The target was the ribonuclease VapC from Pseudomonadota.

Target sequence: MIVVDCSYTMAMVMPDEQLPASIHQAIEGRLVAPALWPFEVANVLRNVVRRGRLQSDEIAEVCARLDVYGIEVLGHLDVAIQQRFAAAVAHDLTAYDAAYVDLAVQRRCPLATVDSRMAAAAQRAGVTVLN

Starting nanobody, numbered sequentially along the chain: QVQLVESGGGLVQPGGSLRLSCVDSRSLLRLLSPNWYRQAPGKERELVAALSLLGITKYADSVKGRFTISRDNAKNTVYLQMRDLKPEDTAVYYCNLSLSPGSENGPWGQGTQVTVSS

A model of the two together, with the target as the first chain:
């Protein structure tokens, strides 16, 4: 099991990205993400189209590639808002980014990310980082 | 290490046919867009054929109607079927996988020589 964040997801699917160095290890694992991941990815795709980085007719190819990776969305844990805030403070991350680190801690599995701040927080929490 | 291994090149007479194969030992093919490039002596490398994940094909004008790109994901293999070969098709042919057809942002094979001569 490997938790993937939005930055790693974009590196795996965007035409103008480079594949992560860890891609072979990632594709041999069960890829998972927290429930916020689909919203984050959808928002990034919307923004890259608005900014002209992708054309709207290229979205179908990107989404087809996402589907082939088979990233499984794990359901929300019942976590109080105060606990989400405390995790963000403890990790020195946004609450959104902290959710990825906390899922990897909870599941005792690696985190795949190319975001240096999330990678550093994961390492401090004893999580193996794939990048 | 990712290894793309091309095969099926060789010497063939004009009007002949060859089928090039590219085997992906690291299983990236199902996730990426396969491409065939060629480089003739003294010329720049050029895109010959590309196949999108959705099955859309692109060919260089010089090979349209003669060459066909395909893939077999179960065998991790990309093919280039070349028909009606001409002396100007003489080149080293390279397999490449990319995040977009022709974007060159993935692994490359080592190449296979195709020589079209009497």
């Amino acid at each position: 099991m490997i938790v993937v964040d939005c930055s790693y997801t974009m590196a795996m699917v965007m035409p103008d990205e480079q594949l992560p160095a860890s891609i072979h290890q990632a594709i041999e694992g069960r890829l998972v993400a927290p429930a916020l991941w689909p919203f984050e990815v959808a928002n990034v795709l919307r923004n890259v189209v608005r900014r002209g980085r992708l054309q709207s007719d290229e979205i179908a190819e990107v989404c087809a590639r996402l589907d082939v990776y088979g990233i499984e969305v794990l359901g929300h844990l019942d976590v109080a808002i105060q606990q989400r805030f405390a995790a963000a403070v403890a990790h020195d991350l946004t609450a959104y980014d902290a959710a990825y680190v906390d899922l990897a801690v909870q599941r005792r599995c690696p985190l795949a990310t190319v975001d240096s701040r999330m990678a550093a927080a994961a390492q401090r929490a004893g999580v193996t980082v794939l990048n | 290490q990712v290894q793309l291994v091309e095969s099926g090149g060789g010497l063939v007479q004009p009007g002949g046919s060859l089928r090039l194969s590219c085997v992906d030992s690291r299983s990236l093919l199902r996730l990426l867009s396969p491409n065939w490039y060629r480089q003739a002596p003294g010329k720049e490398r050029e895109l010959v054929a590309a196949l999108s994940l959705l099955g859309i094909t692109k060919y260089a004008d010089s090979v349209k109607g003669r060459f066909t790109i395909s893939r077999d994901n179960a065998k991790n293999t990309v093919y280039l079927q070349m028909r009606d070969l001409k002396p100007e098709d003489t080149a080293v042919y390279y397999c490449n996988l990319s995040l977009s057809p022709g974007s060159e942002n993935g692994p490359w094979g080592q190449g296979t020589q195709v020589t079209v001569s009497s």

All structures and binding outcomes described here came from prediction, and none was measured.

## Leu32→Ser + Leu53→Val

In the nanobody, Leu32 of CDR1 rested against target Leu19, while Leu53 of CDR2 lay against target Glu61 and Arg65 and hydrogen-bonded to Glu61 through its backbone. The pair was predicted to be a downgrade to binding, and the mutant had no reliable pose. Both swaps shortened a hydrophobic side chain and may have loosened the packing, but their effects could not be separated.

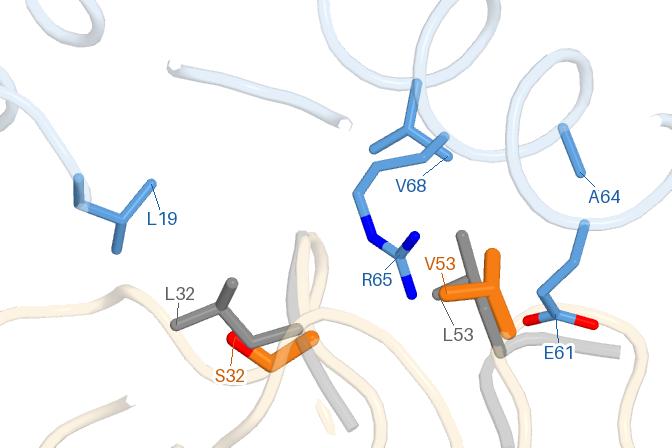
Leu32→Ser + Leu53→Val near target Leu19, Glu61 and Arg65, with old side chains in gray, new ones in orange and target residues in blue. Each close-up shows one of several predicted models, with close polar atoms joined by dashes; a bond that most other predictions lack is treated as absent in the text.

## Leu53→Phe

This swap replaced only the leucine beside target Glu61 and Arg65. Predicted binding was preserved, and the parent sequence was retained. Phe53 kept the backbone hydrogen bond and lay against target Ala64, Arg65 and Val68, while nanobody Ser52 gained a hydrogen bond to Glu61. The helix surface apparently had room for a ring without rewarding it.

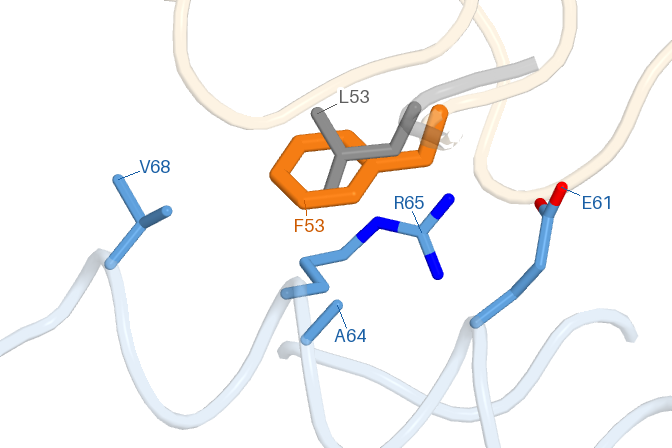
Leu53→Phe beside target Glu61, Ala64, Arg65 and Val68.

## Asn105→Val

Asn105 of CDR3 formed hydrogen bonds to the target backbone at Pro15 and Glu17. Introducing valine brought a decline in predicted binding and left the placement uncertain. A valine side chain cannot form hydrogen bonds, so the swap probably removed an attachment to this target loop.

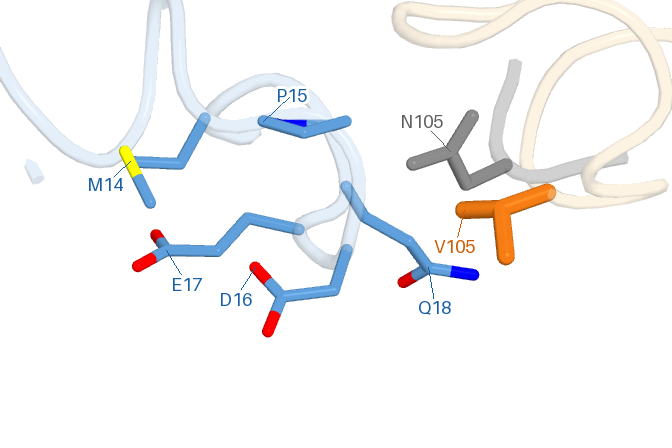
Asn105→Val beside the target loop from Met14 to Gln18.

## Ser52→Thr + Ser100→Pro

Ser52 of CDR2 only grazed target Glu61, and Ser100 of CDR3 sat against target Pro15. Together the swaps amounted to a large predicted downgrade, with no dependable model of the complex. Proline may have distorted CDR3 by restricting its backbone, although crowding by the branched threonine could also have contributed.

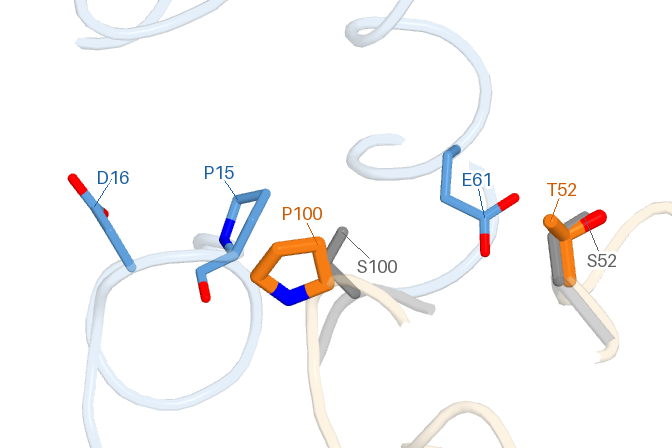
Ser52→Thr + Ser100→Pro laid onto the parent pose, near target Pro15, Asp16 and Glu61.

## Leu53→Tyr + Leu99→Ile

Leu53 contacted target Glu61 and Arg65. Leu99 of CDR3 nestled among target Val13, Met14, Pro15, Glu17 and Leu19, and its backbone hydrogen-bonded to Arg65. Predicted binding diminished, and the mutant could not be placed with confidence. Since phenylalanine had been tolerated at 53, the tyrosine hydroxyl was one possible cause, but this pair alone could not exclude the altered branching at 99.

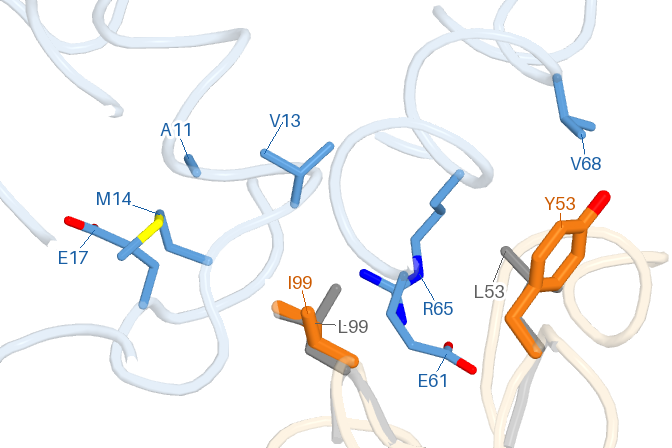
Leu53→Tyr + Leu99→Ile near target Val13, Met14, Glu17, Glu61 and Arg65.

## Leu28→Phe + Leu32→Phe

Within CDR1, Leu28 touched target Ile23 and His24, and Leu32 touched target Leu19. Introducing both rings produced a steep decline in predicted binding, and no trustworthy pose emerged. The swaps preserved hydrophobicity, which suggested that one or both rings were too bulky or rigid for these sites.

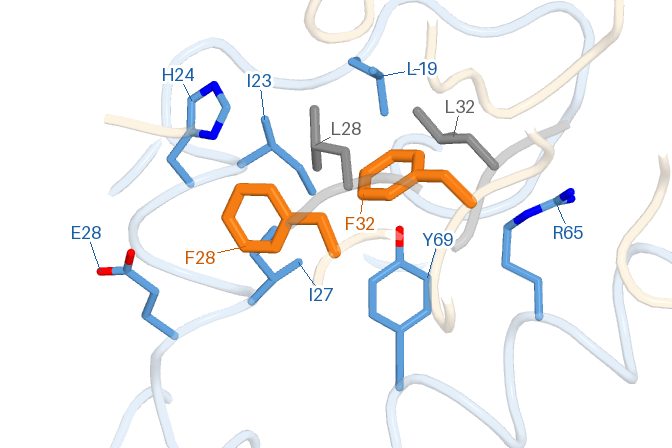
Leu28→Phe + Leu32→Phe near target Leu19, Ile23, His24 and Ile27.

## Leu99→Lys

Leu99 spanned the target loop from Val13 to Leu19 and also bonded to Arg65. Lysine was predicted to be a neutral swap and was not carried forward. It kept most of the packing and the Arg65 bond, and added hydrogen bonds to the target backbone at Ala11, Met14 and Glu17. Elsewhere, nanobody Leu32 lost its contact with target Leu19, and Leu54 and Asn105 lost hydrogen bonds to target Glu61 and Glu17, respectively. These gains and losses may have cancelled.

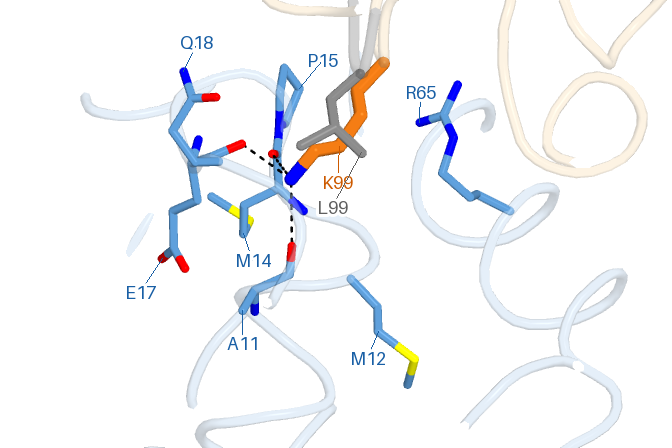
Leu99→Lys among target Ala11, Met14, Pro15, Glu17 and Arg65.

## Leu99→Tyr

The same leucine, lodged between the target loop and Arg65, was next exchanged for tyrosine. The mutant showed diminished binding in the prediction, with no well-defined pose. A site that accepted leucine and flexible lysine was probably too confined for a broad aromatic ring.

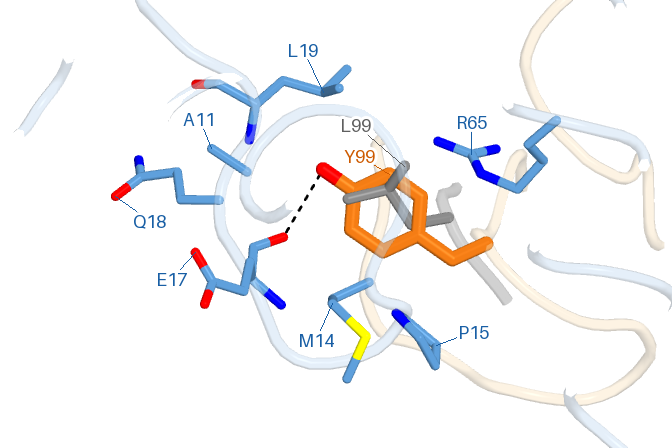
Leu99→Tyr near target Met14, Pro15, Glu17, Leu19 and Arg65.

## Leu53→Ile + Leu99→Ile

Leu53, against target Glu61 and Arg65, and Leu99, against the target loop, were both replaced by their isomer. Predicted binding improved, and this mutant became the parent sequence. Ile53 reached target Val68, and Ile99 added packing against Arg65 while keeping its backbone bond there. Ile99 no longer touched target Glu17, and the backbone bonds from nanobody positions 53 and 54 to Glu61 disappeared.

A better fit of the branched side chains was a plausible explanation, though neither swap was tested alone. Because Ile99 had also accompanied Tyr53, the comparison favored isoleucine over tyrosine at 53.

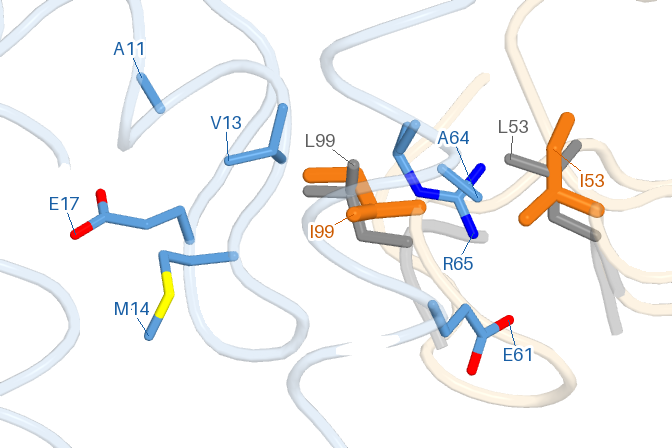
Leu53→Ile + Leu99→Ile near target Val13, Met14, Glu61, Ala64 and Arg65.

## Leu31→Phe + Ser33→Asp

In the new parent sequence, Leu31 of CDR1 covered target Ile27, Val68 and Tyr69, while Ser33 only brushed target Glu61 and Arg65. The pair was neutral for predicted binding and was not adopted. Phe31 covered the same patch and gained a backbone hydrogen bond to Arg65, with which Asp33 formed a salt bridge, but nanobody Ser100 lost its contact with target Pro15. That loss, or the cost of stripping water from the aspartate, may have offset the new bonds.

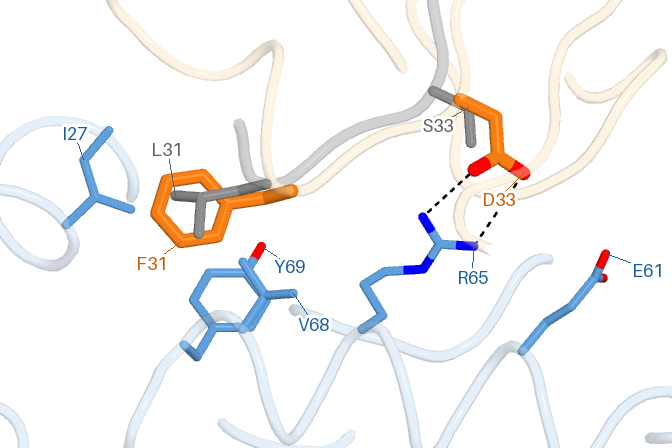
Leu31→Phe + Ser33→Asp near target Ile27, Glu61, Arg65, Val68 and Tyr69.

## Ser100→Glu

Ser100 had target Pro15 as its packing partner. With glutamate in its place, predicted binding was greatly diminished. Glu100 retained that contact and formed a salt bridge with target Arg65, but it also came close to target Glu58 and Glu61. Repulsion from these two acids probably outweighed the attraction to one arginine.

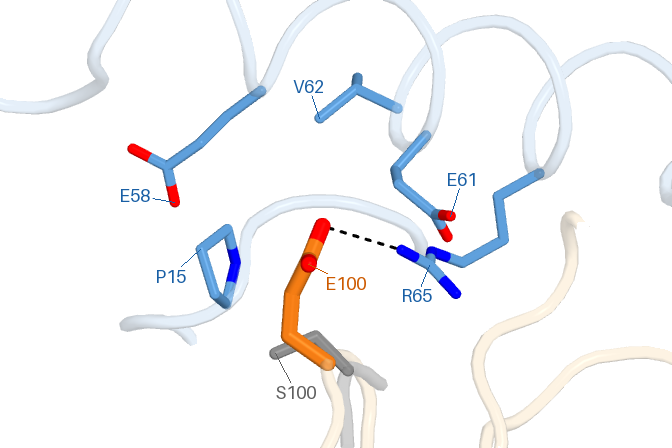
Ser100→Glu near target Pro15, Glu58, Glu61 and Arg65.

## Leu31→Tyr

Leu31 lay on the largely hydrophobic patch formed by target Ile27, Val68 and Tyr69. Introducing tyrosine gave an improvement in predicted binding, and the swap joined both isoleucines in the parent sequence. Tyr31 touched the same three residues, so the contacts alone did not explain the gain. Its ring may have covered the patch more fully while leaving the hydroxyl exposed to water. The earlier phenylalanine had been paired with Asp33 and so gave no clean test of that hydroxyl.

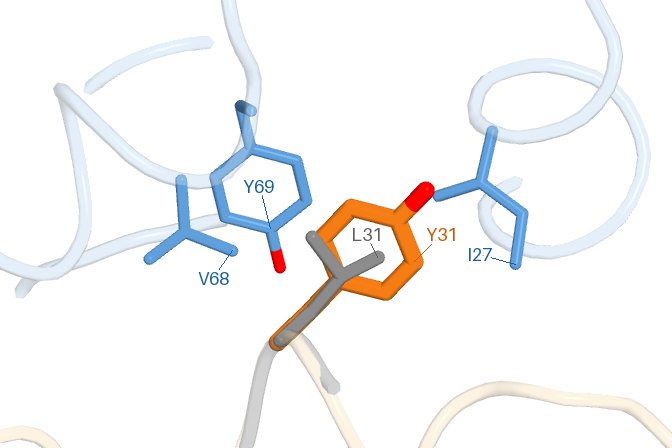
Leu31→Tyr against target Ile27, Val68 and Tyr69.

## Tyr31→Trp

The newly installed Tyr31, resting on target Ile27, Val68 and Tyr69, was enlarged to tryptophan. This was predicted to be a major downgrade to binding. Trp31 reached the same residues, but nanobody Ser52 lost the hydrogen bond it made to target Glu61 in the parent. The larger ring system may have shifted the nanobody enough to disturb CDR2.

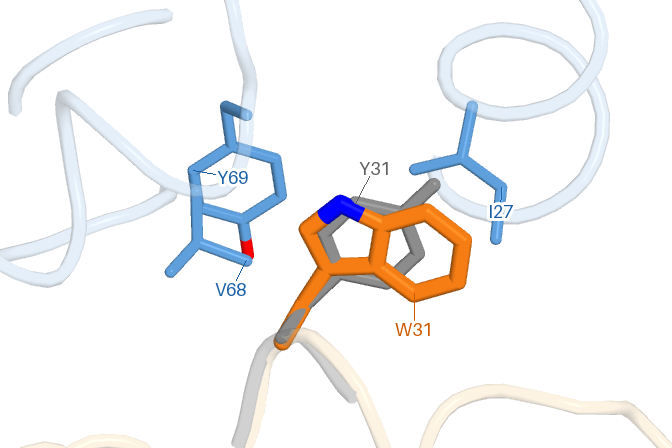
Tyr31→Trp against target Ile27, Val68 and Tyr69.

## Ser52→Arg + Ser103→Arg

Ser52 hydrogen-bonded to target Glu61, whereas Ser103 of CDR3 made only glancing contact with target Pro15. Modelled binding was sharply diminished in the mutant. Arg52 formed a salt bridge with Glu61, and Arg103 merely skimmed target Pro15 and Asp16. Nanobody Tyr31 gained a backbone bond to target Arg65, but Ile53 lost contact with target Val68. Accommodating a long side chain at 52 may have disrupted nearby packing, although the loss could not be assigned to either arginine.

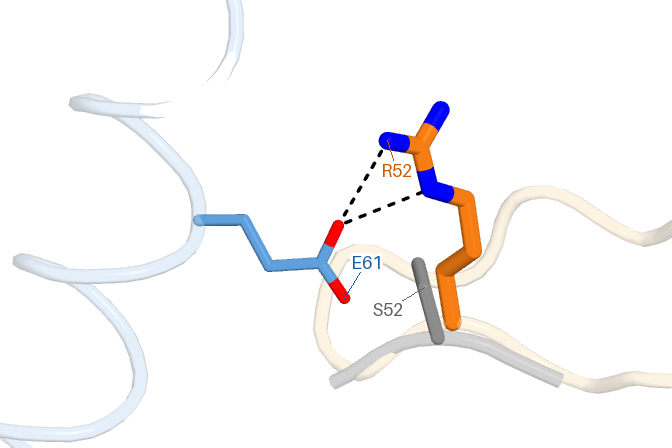
Ser52→Arg beside target Glu61.

## Tyr31→Glu

Here an acid replaced the ring that lay on target Ile27, Val68 and Tyr69. The swap brought a large decline in predicted binding, and no credible pose was obtained. Glutamate probably both removed hydrophobic coverage and placed a charge on a surface poorly suited to it.

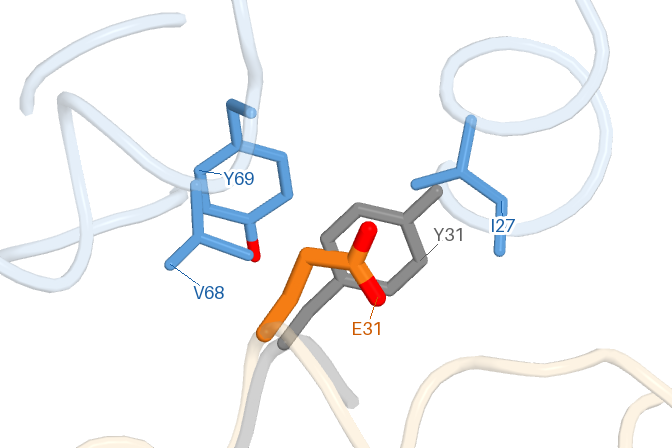
Tyr31→Glu near target Ile27, Val68 and Tyr69.

## What the predictions favored

The best design carried Leu31→Tyr + Leu53→Ile + Leu99→Ile. It was predicted to bind far better than the starting nanobody, with moderate confidence in the modelled interface.

Best sequence: QVQLVESGGGLVQPGGSLRLSCVDSRSLLRYLSPNWYRQAPGKERELVAALSILGITKYADSVKGRFTISRDNAKNTVYLQMRDLKPEDTAVYYCNLSISPGSENGPWGQGTQVTVSS

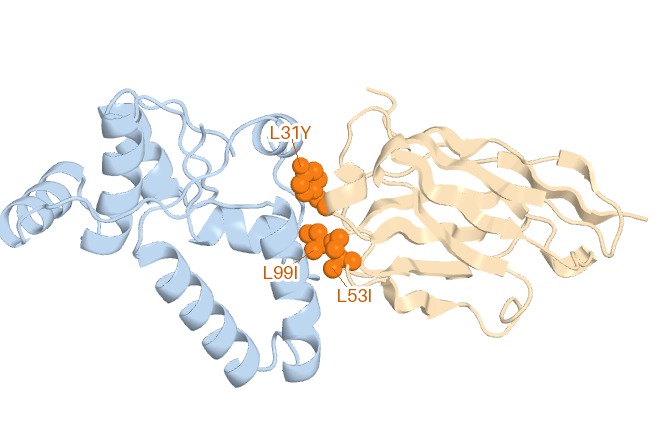
The complete complex, with the target in pale blue, the nanobody in pale orange and side chains that differ from the start as orange spheres.

The predictions favored hydrophobic side chains of closely matched size at three nanobody positions. Tyrosine did best at 31, on target Ile27, Val68 and Tyr69. Isoleucine at 53, along the target helix from Glu61 to Val68, worked together with isoleucine at 99, between the target loop and Arg65. Leucines at 28, 32 and 54 supplied the surrounding packing, and framework Gln3 and CDR1 Arg26 met target His24. Small polar residues completed the interface, with Ser52 bonding to target Glu61, Ser100 resting on Pro15 and Asn105 bonding to the loop backbone.

The predictions disfavored tryptophan or glutamate at 31, tyrosine at 99, valine at 105 and glutamate at 100. They also argued against tyrosine at 53, phenylalanines at 28 and 32, and the other disfavored double swaps, although that evidence came only from pairs. No mutant with a new salt bridge improved predicted binding, so this surface appeared to reward close packing and preserved hydrogen bonds more than added charge.